# A minibinder for a Mesorhizobium carboxymuconolactone decarboxylase family protein

One leucine on the target, a carboxymuconolactone decarboxylase family protein from an unclassified Mesorhizobium, meets four side chains of our starting minibinder. It belongs to a largely hydrophobic, helical surface with a few polar and charged residues. All structures and binding effects here are computed estimates, untested by experiment.

Target sequence: MSGPTTAATGRVSSRRRFIEAAFIAASSFAISRSGQAMASETHEDRFSRGLEMLRRIGGENFDGPINALAETSADLSRFTVEYPYGDVLSRPGLDLPLRQLCTVSMLLADGSAQPQLKFHIAGFLNAGGTPEAIVELLFVSVAVLG

Starting binder: SLKELIISAFEVLLDRAGKDPEFAERVKKIIDDLPGSKLADIYEKVVLKNDSEDPKVIEIYRKIAEKIASQ

Predicted structure:
Amino acid sequence: MSGPTTAATGRVSSRRRFIEAAFIAASSFAISRSGQAMASETHEDRFSRGLEMLRRIGGENFDGPINALAETSADLSRFTVEYPYGDVLSRPGLDLPLRQLCTVSMLLADGSAQPQLKFHIAGFLNAGGTPEAIVELLFVSVAVLG
Amino acid sequence: SLKELIISAFEVLLDRAGKDPEFAERVKKIIDDLPGSKLADIYEKVVLKNDSEDPKVIEIYRKIAEKIASQ
Repeated sequence: MSGPTTAATGRVSSRRRFIEAAFIAASSFAISRSGQAMASETHEDRFSRGLEMLRRIGGENFDGPINALAETSADLSRFTVEYPYGDVLSRPGLDLPLRQLCTVSMLLADGSAQPQLKFHIAGFLNAGGTPEAIVELLFVSVAVLG
Repeated sequence: SLKELIISAFEVLLDRAGKDPEFAERVKKIIDDLPGSKLADIYEKVVLKNDSEDPKVIEIYRKIAEKIASQ
């Protein structure tokens, strides 16, 4: 009878997870105060950064897909915010517009669904990319893929 | 696929152009400045088989067709 097996996310399951998270956070803070300055980010830091990145790319309706995913699985929704957006797209070694353009190119080559492709093309523009660069991508795509 | 990329890119550009007049001017300039032969390839591969009902997309593709015909 673990909380994860309670499909309806009963109050007992949610309350237990909240209490466990609070205890872990308090214990981690007390134990790893100096270690955290040297070792790693918290899950809250990754999530906050991922959400900010998602707002930058997604504009007005940035959270619709992750809210819909959360109805299926809160963990999958959280992982989607933390990893691709918090950990990968937020890295400093490549400008965000360039990361978005790379993402568009890979989605095209892999044959991804139209909504994801449109989301990241718009994300490129939202990140400061130009319409001229999108057209240049089309020229490259015709030469390489066509 | 390349067709999906081209359609998606123009749909995003046209949607934003409909909401932002300065952006619309950039898109108009892009279309006016495209090379005729490369644009003809894009047009033939994508536009002639695209059944879009969006008036702004139709207008953009009509301008492309006119440019090609004038060559």

The binder has 71 residues, so every residue numbered above 100 below is the target's. Each design mutates the parent, meaning the best design so far.

## The surface around Phe139

The binder's Pro35, in helix 2, rests against the target's Phe139. True or false: Pro35Phe is predicted to bind less tightly than the parent. False; it is predicted to bind more tightly, and becomes the parent. Phe35 makes no lasting target contact, but Ile68 now meets Leu138 and Phe139, and Gln71 reaches Phe139. The benefit may therefore be indirect, through how the binder's last helix settles.

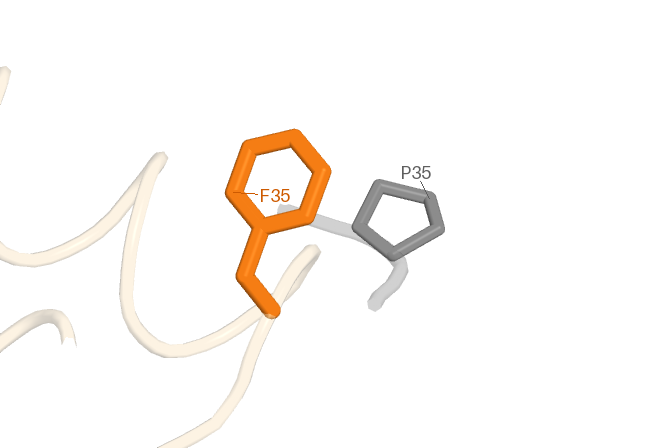
Pro35Phe, with the old binder overlaid on the new pose and no target residue near enough to draw; close-ups show old side chains gray, new ones orange and target residues blue. The close-ups each come from a single predicted structure, whose polar contacts are dashed; a bond that most other predictions lack is treated as absent in the text.

How is predicted binding affected by Ile68Tyr, which replaces that helix 4 contact with Leu138 and Phe139? Very negatively. Tyrosine keeps both neighbors, adds Val135, and hydrogen-bonds to the backbone of Val135 and Phe139. The extra bonds apparently cannot pay for fitting a large, polar-tipped ring here.

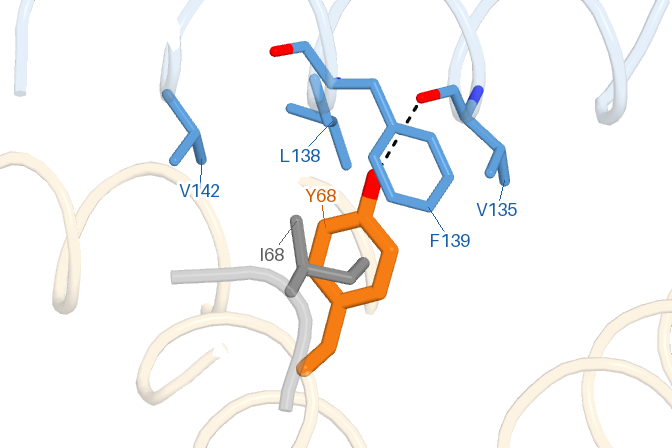
Ile68Tyr beside Val135, Leu138, Phe139 and Val142.

## The Lys118 side and the outer contacts

In helix 1, Glu11 forms a salt bridge with Lys118, while Val12 touches Lys118, Ile121 and Ala122. May I ask whether Glu11Ser + Val12Leu is bad news for binding? Yes, the prediction worsens. Ser11 only grazes Lys118, and both Leu12 and Ser8 lack their former hold on it. Losing the charge pair is a plausible cause, though the two mutations cannot be separated.

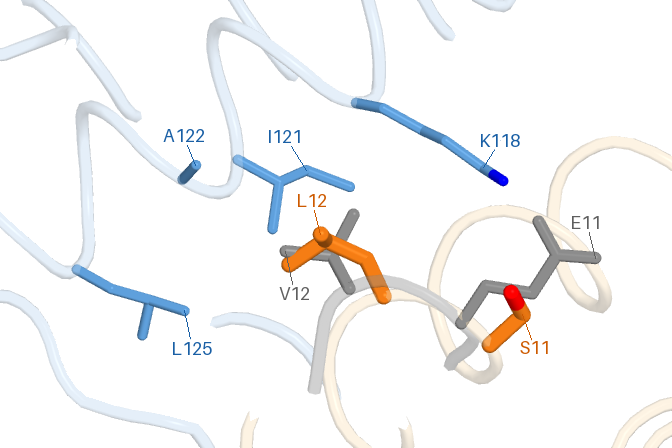
Glu11Ser + Val12Leu near Lys118, Ile121, Ala122 and Leu125.

Ala69, in helix 4, just brushes Val142. True or false: Ala69Leu weakens modeled binding. False; it strengthens it, and this design becomes the parent. The longer side chain lies against Val142, probably covering hydrophobic surface that alanine hardly reaches.

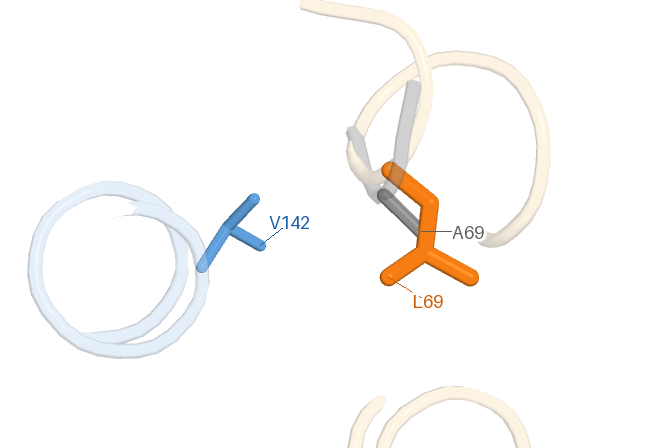
Ala69Leu beside Val142.

What does Val12Pro do to predicted binding, given valine's contacts with Lys118, Ile121 and Ala122? It weakens it. Proline keeps the first two but loses Ala122, and Leu2 leaves Ser141, although Glu11 leans further onto Lys118. Lacking a backbone amide hydrogen, proline may disturb helix 1.

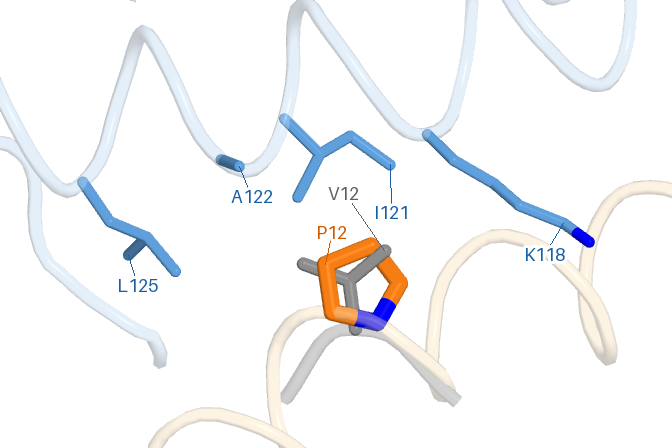
Val12Pro near Lys118, Ile121, Ala122 and Leu125.

Val27, in helix 2, has only a glancing contact with Pro131. Would Val27Trp be bad news? Yes, binding is predicted to suffer. Tryptophan reaches Pro131 and Val135, but Ile30 loses Val135, so the ring may simply crowd out a neighbor.

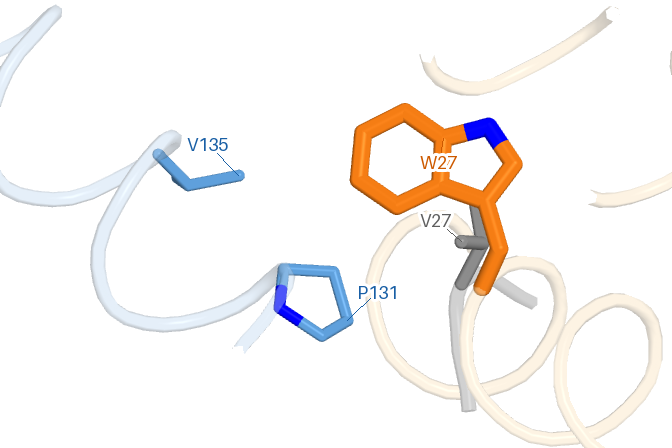
Val27Trp beside Pro131 and Val135.

Neither Lys49 in helix 3 nor Ile64 in helix 4 maintains contact with the target. True or false: Lys49Glu + Ile64Leu lowers predicted affinity. False; it raises it, and both mutations pass into the parent. The new residues also stay off the target, so contacts explain nothing here, and neither mutation can take the credit alone.

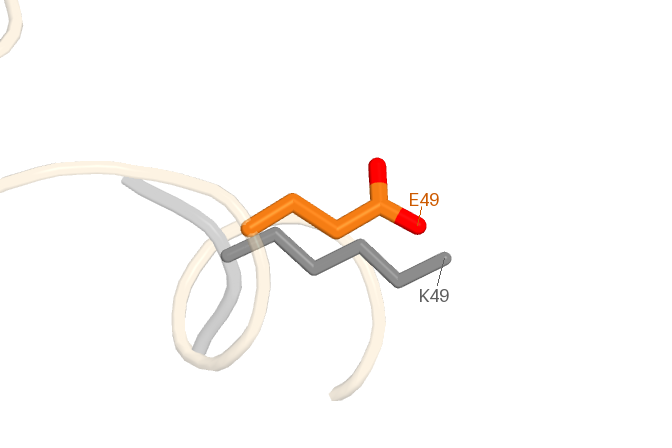
Lys49Glu, with no target residue close enough to draw.

Gln71, the binder's final residue, touches Phe139. How does Gln71Met affect predicted binding? It doesn't, really, and the parent stays. Methionine keeps Phe139 and adds Val142, but a contact at a presumably mobile chain end may be worth little.

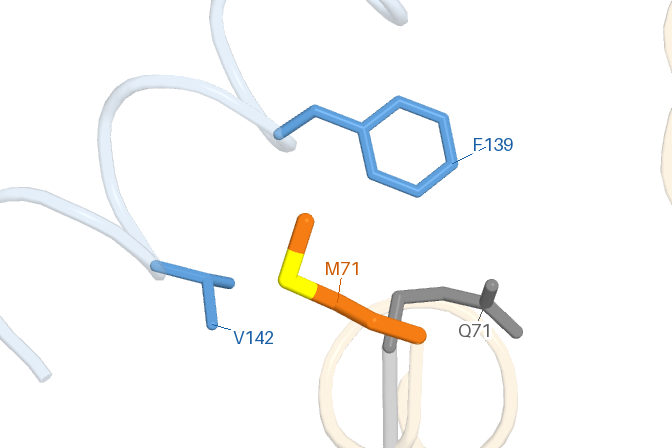
Gln71Met beside Phe139 and Val142.

## The hydrophobic center and its borders

In helix 1, Ala9 sits against Leu138, and Leu13 against Pro131 and Ile134. Is Ala9Leu + Leu13Asp bad news, would you say? Yes, the prediction is far worse. The model cannot place the binder reliably, so we have no new contacts to read. Crowding at position 9, a charge among nonpolar residues at 13, or both could be responsible.

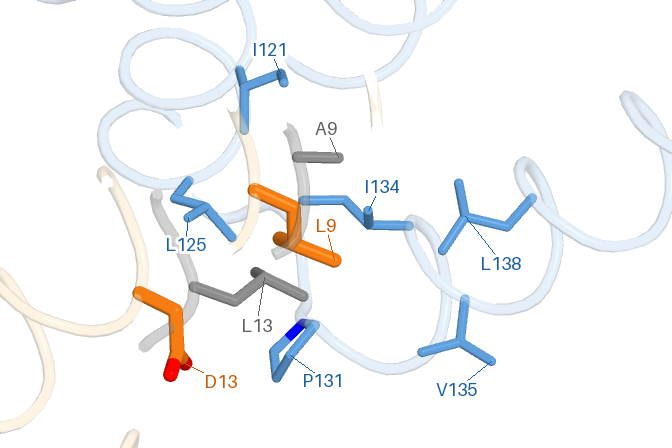
Ala9Leu + Leu13Asp with Ile121, Leu125, Pro131, Ile134, Val135 and Leu138.

In the current parent, Phe35 only skims Phe139. True or false: Phe35Val is expected to bind less tightly. False; predicted binding is roughly equal, and we keep Phe35. Valine holds no target contact, while Leu2 loses Ser141 and Leu145, and Val27 loses Pro131. The earlier gain may thus owe more to removing proline than to adding a ring.

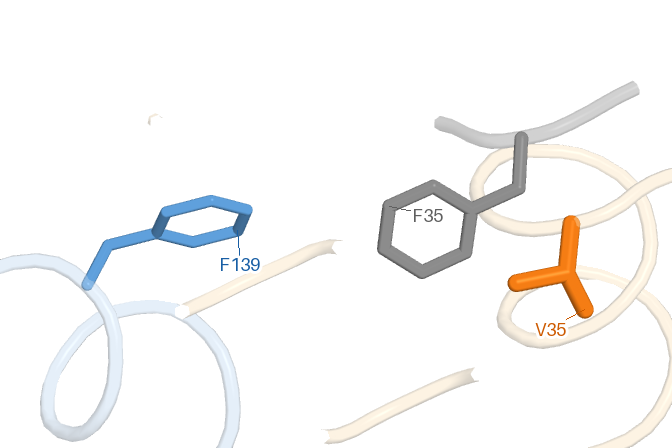
Phe35Val near Phe139.

Ile30, in helix 2, lies across Pro131, Glu132 and Val135. How does modeled binding respond to Ile30Val? Hardly at all, so isoleucine stays. Valine gives up Pro131 but retains the other two, and Phe35 settles onto Phe139. This position seems able to spare one carbon.

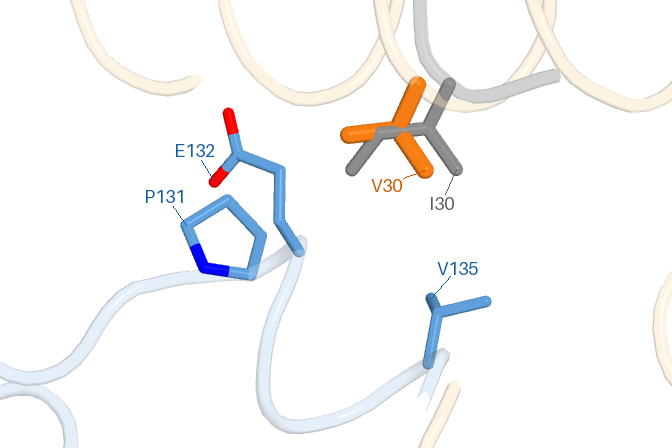
Ile30Val beside Pro131, Glu132 and Val135.

Leu69 now makes only marginal contact with Val142. May I ask whether the reversal, Leu69Ala, is bad news? Yes, predicted binding weakens. Alanine grazes Val142 too, so the contacts do not explain the difference, but both directions of the swap favor leucine. It may also support the binder's own fold.

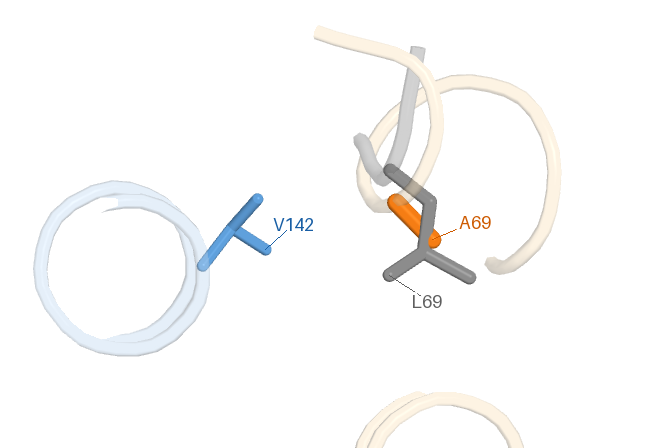
Leu69Ala near Val142.

Ile6, in helix 1, presses on Leu138. True or false: Ile6Trp loosens predicted binding. True, and by a lot. Tryptophan touches Leu138, Phe139 and Val142, and hydrogen-bonds to Ser141 and the Leu138 backbone. Yet Ile68 loses Leu138, Gln71 loses Phe139, and Val27 loses Pro131, suggesting that the ring pushes the rest of the binder out of place.

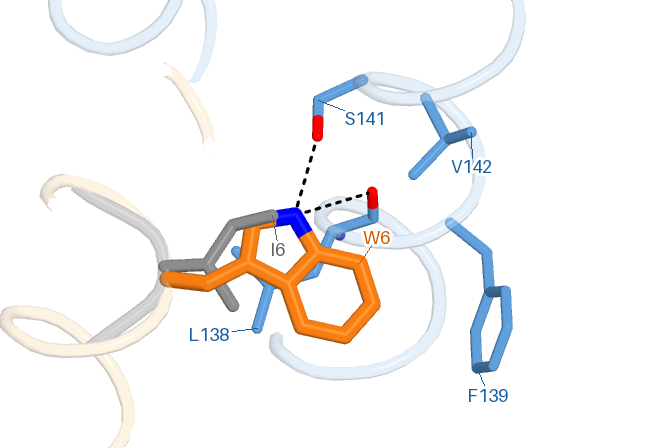
Ile6Trp among Leu138, Phe139, Ser141 and Val142.

## Helix 2 and the acidic edge

Return to Ile30, over Pro131, Glu132 and Val135. How is predicted binding affected by Ile30Lys? It is essentially unchanged, as is the parent. Lysine loses Pro131, keeps the other two, and forms a salt bridge with Glu136. Its hydrocarbon stem probably substitutes for isoleucine, with the charge pair offering no net gain.

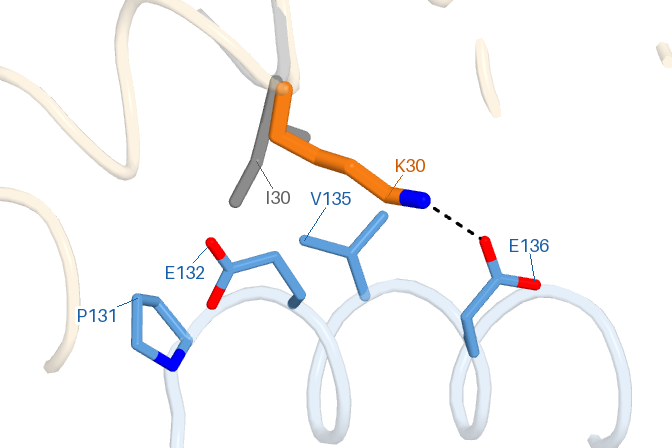
Ile30Lys beside Pro131, Glu132, Val135 and Glu136.

Nearby, Arg26 touches Thr130, Pro131 and Glu132, forming a salt bridge with the last. Is Arg26Glu + Ile30Ala, which also trims that isoleucine, bad news? Yes, modeled binding declines. Glu26 retains only Pro131 and Ala30 only Glu132, although Leu34 gains Val135 and Phe35 gains Val135 and Phe139. Repulsion from Glu132 and lost hydrophobic cover could each contribute.

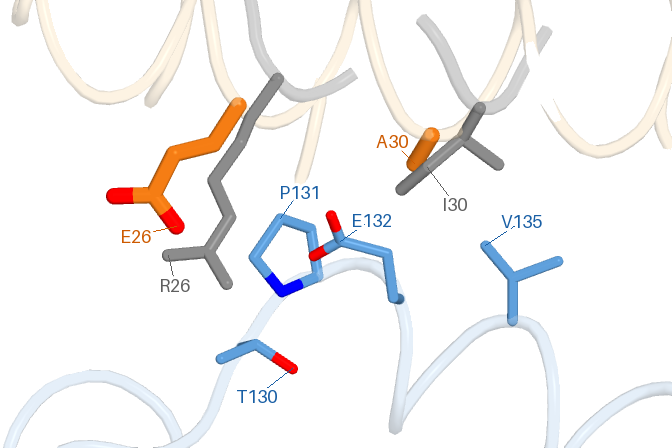
Arg26Glu + Ile30Ala near Thr130, Pro131, Glu132 and Val135.

## The contacts from Leu108 to Leu138

Ala9 and Phe10 both lean on Leu138. True or false: Ala9Ser + Phe10Tyr reduces predicted affinity. True, and sharply. Both keep Leu138, Tyr10 adds Val135, and Leu2 loses Leu145. Each mutation adds a hydroxyl, and burying these without hydrogen-bond partners may be costly, though we cannot say which matters more.

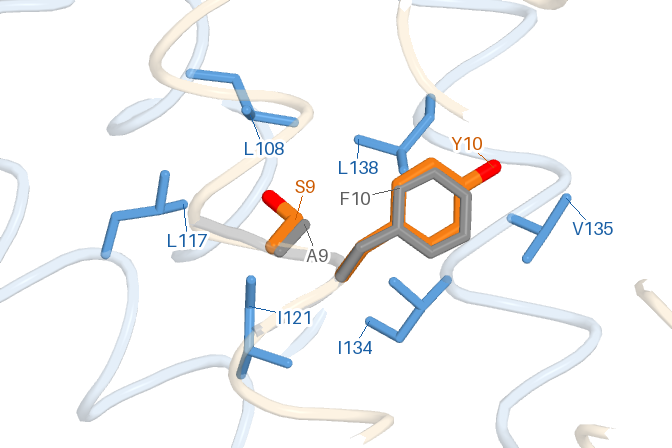
Ala9Ser + Phe10Tyr with Leu108, Leu117, Ile121, Ile134, Val135 and Leu138.

What happens to predicted binding with Arg26Met, which replaces the arginine spanning Thr130, Pro131 and Glu132? Very little, and arginine stays. Methionine touches only Pro131, so the salt bridge looks dispensable. Its loss alone therefore seems unlikely to explain the result of Arg26Glu + Ile30Ala.

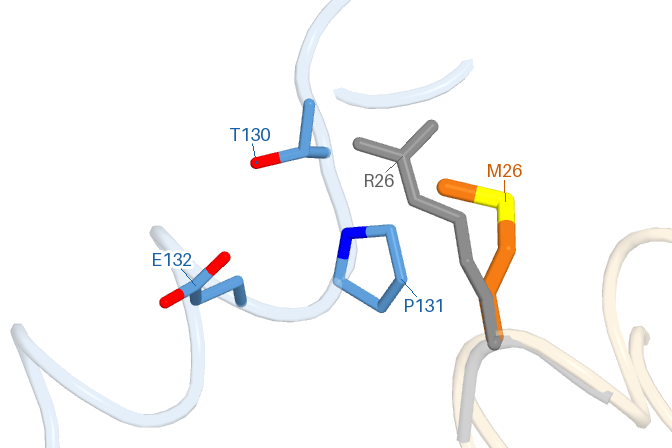
Arg26Met near Thr130, Pro131 and Glu132.

Leu5, in helix 1, nestles among Leu108, Gly111, Gln114 and Leu117, while Leu13 meets Pro131 and Ile134. Might Leu5Ile + Leu13Tyr be bad news? Yes, predicted binding falls steeply. Ile5 loses Gln114, while Tyr13 adds Leu125, Val135 and a hydrogen bond to the Pro131 backbone. Meanwhile Leu2 loses Leu145, Phe10 loses Leu138, and Ile30 loses Val135. Tyrosine's bulk may wedge the surfaces apart, but isoleucine's different branching could also matter.

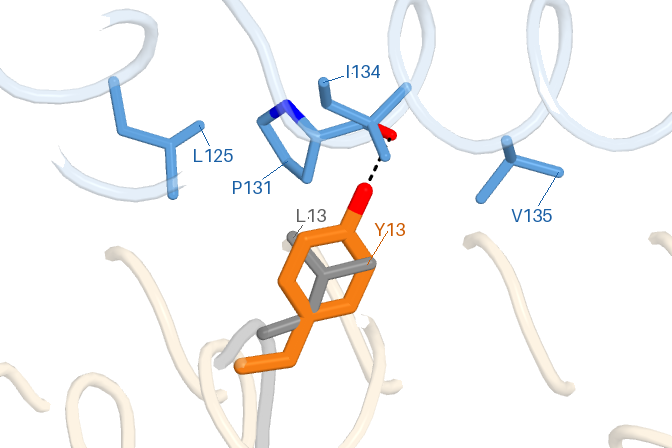
Leu13Tyr among Leu125, Pro131, Ile134 and Val135.

## The whole interface

The best design carries Pro35Phe + Lys49Glu + Ile64Leu + Ala69Leu. It is predicted to bind far better than the starting binder, with a confidently modeled interface.

Final binder: SLKELIISAFEVLLDRAGKDPEFAERVKKIIDDLFGSKLADIYEKVVLENDSEDPKVIEIYRKLAEKILSQ

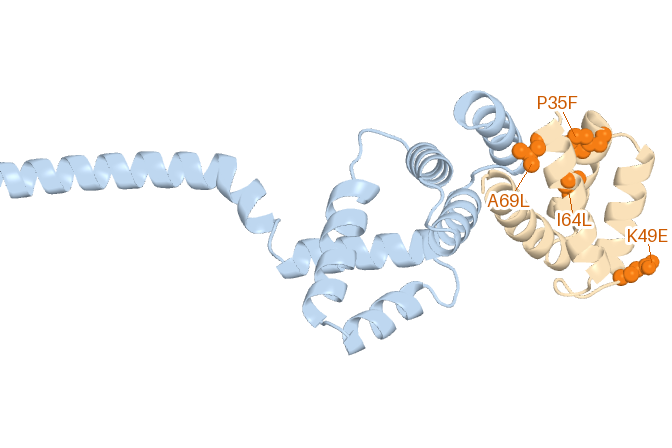
The final complex, with the target pale blue, the binder pale orange, and side chains that differ from the start as orange spheres.

So what does this target want? The predictions favor a close hydrophobic fit along helix 1: Leu5 by Leu108 and Leu117, Ile6, a small Ala9 and Phe10 around Leu138, Val12 by Ile121, and Leu13 by Pro131 and Ile134. They also favor keeping Glu11 opposite Lys118, though the evidence for positions 5, 9, 10, 11 and 13 comes only from paired mutations. Leu2, Ser8, Arg16, Phe23 and Leu34 make further contacts but are never varied.

Helix 4 does best with aliphatic side chains, Ile68 over Leu138 and Phe139, and Leu69 near Val142. Positions 26, 30, 35 and 71 allow more freedom, and salt bridges to Glu132 or Glu136 bring no clear predicted gain.

The predictions argue against large aromatics at 6, 27 and 68, proline at 12 or 35, and, more tentatively, polar groups in the hydrophobic center or an acid facing Glu132. They favor side chains that fit without displacing their neighbors, even over ones that make more contacts.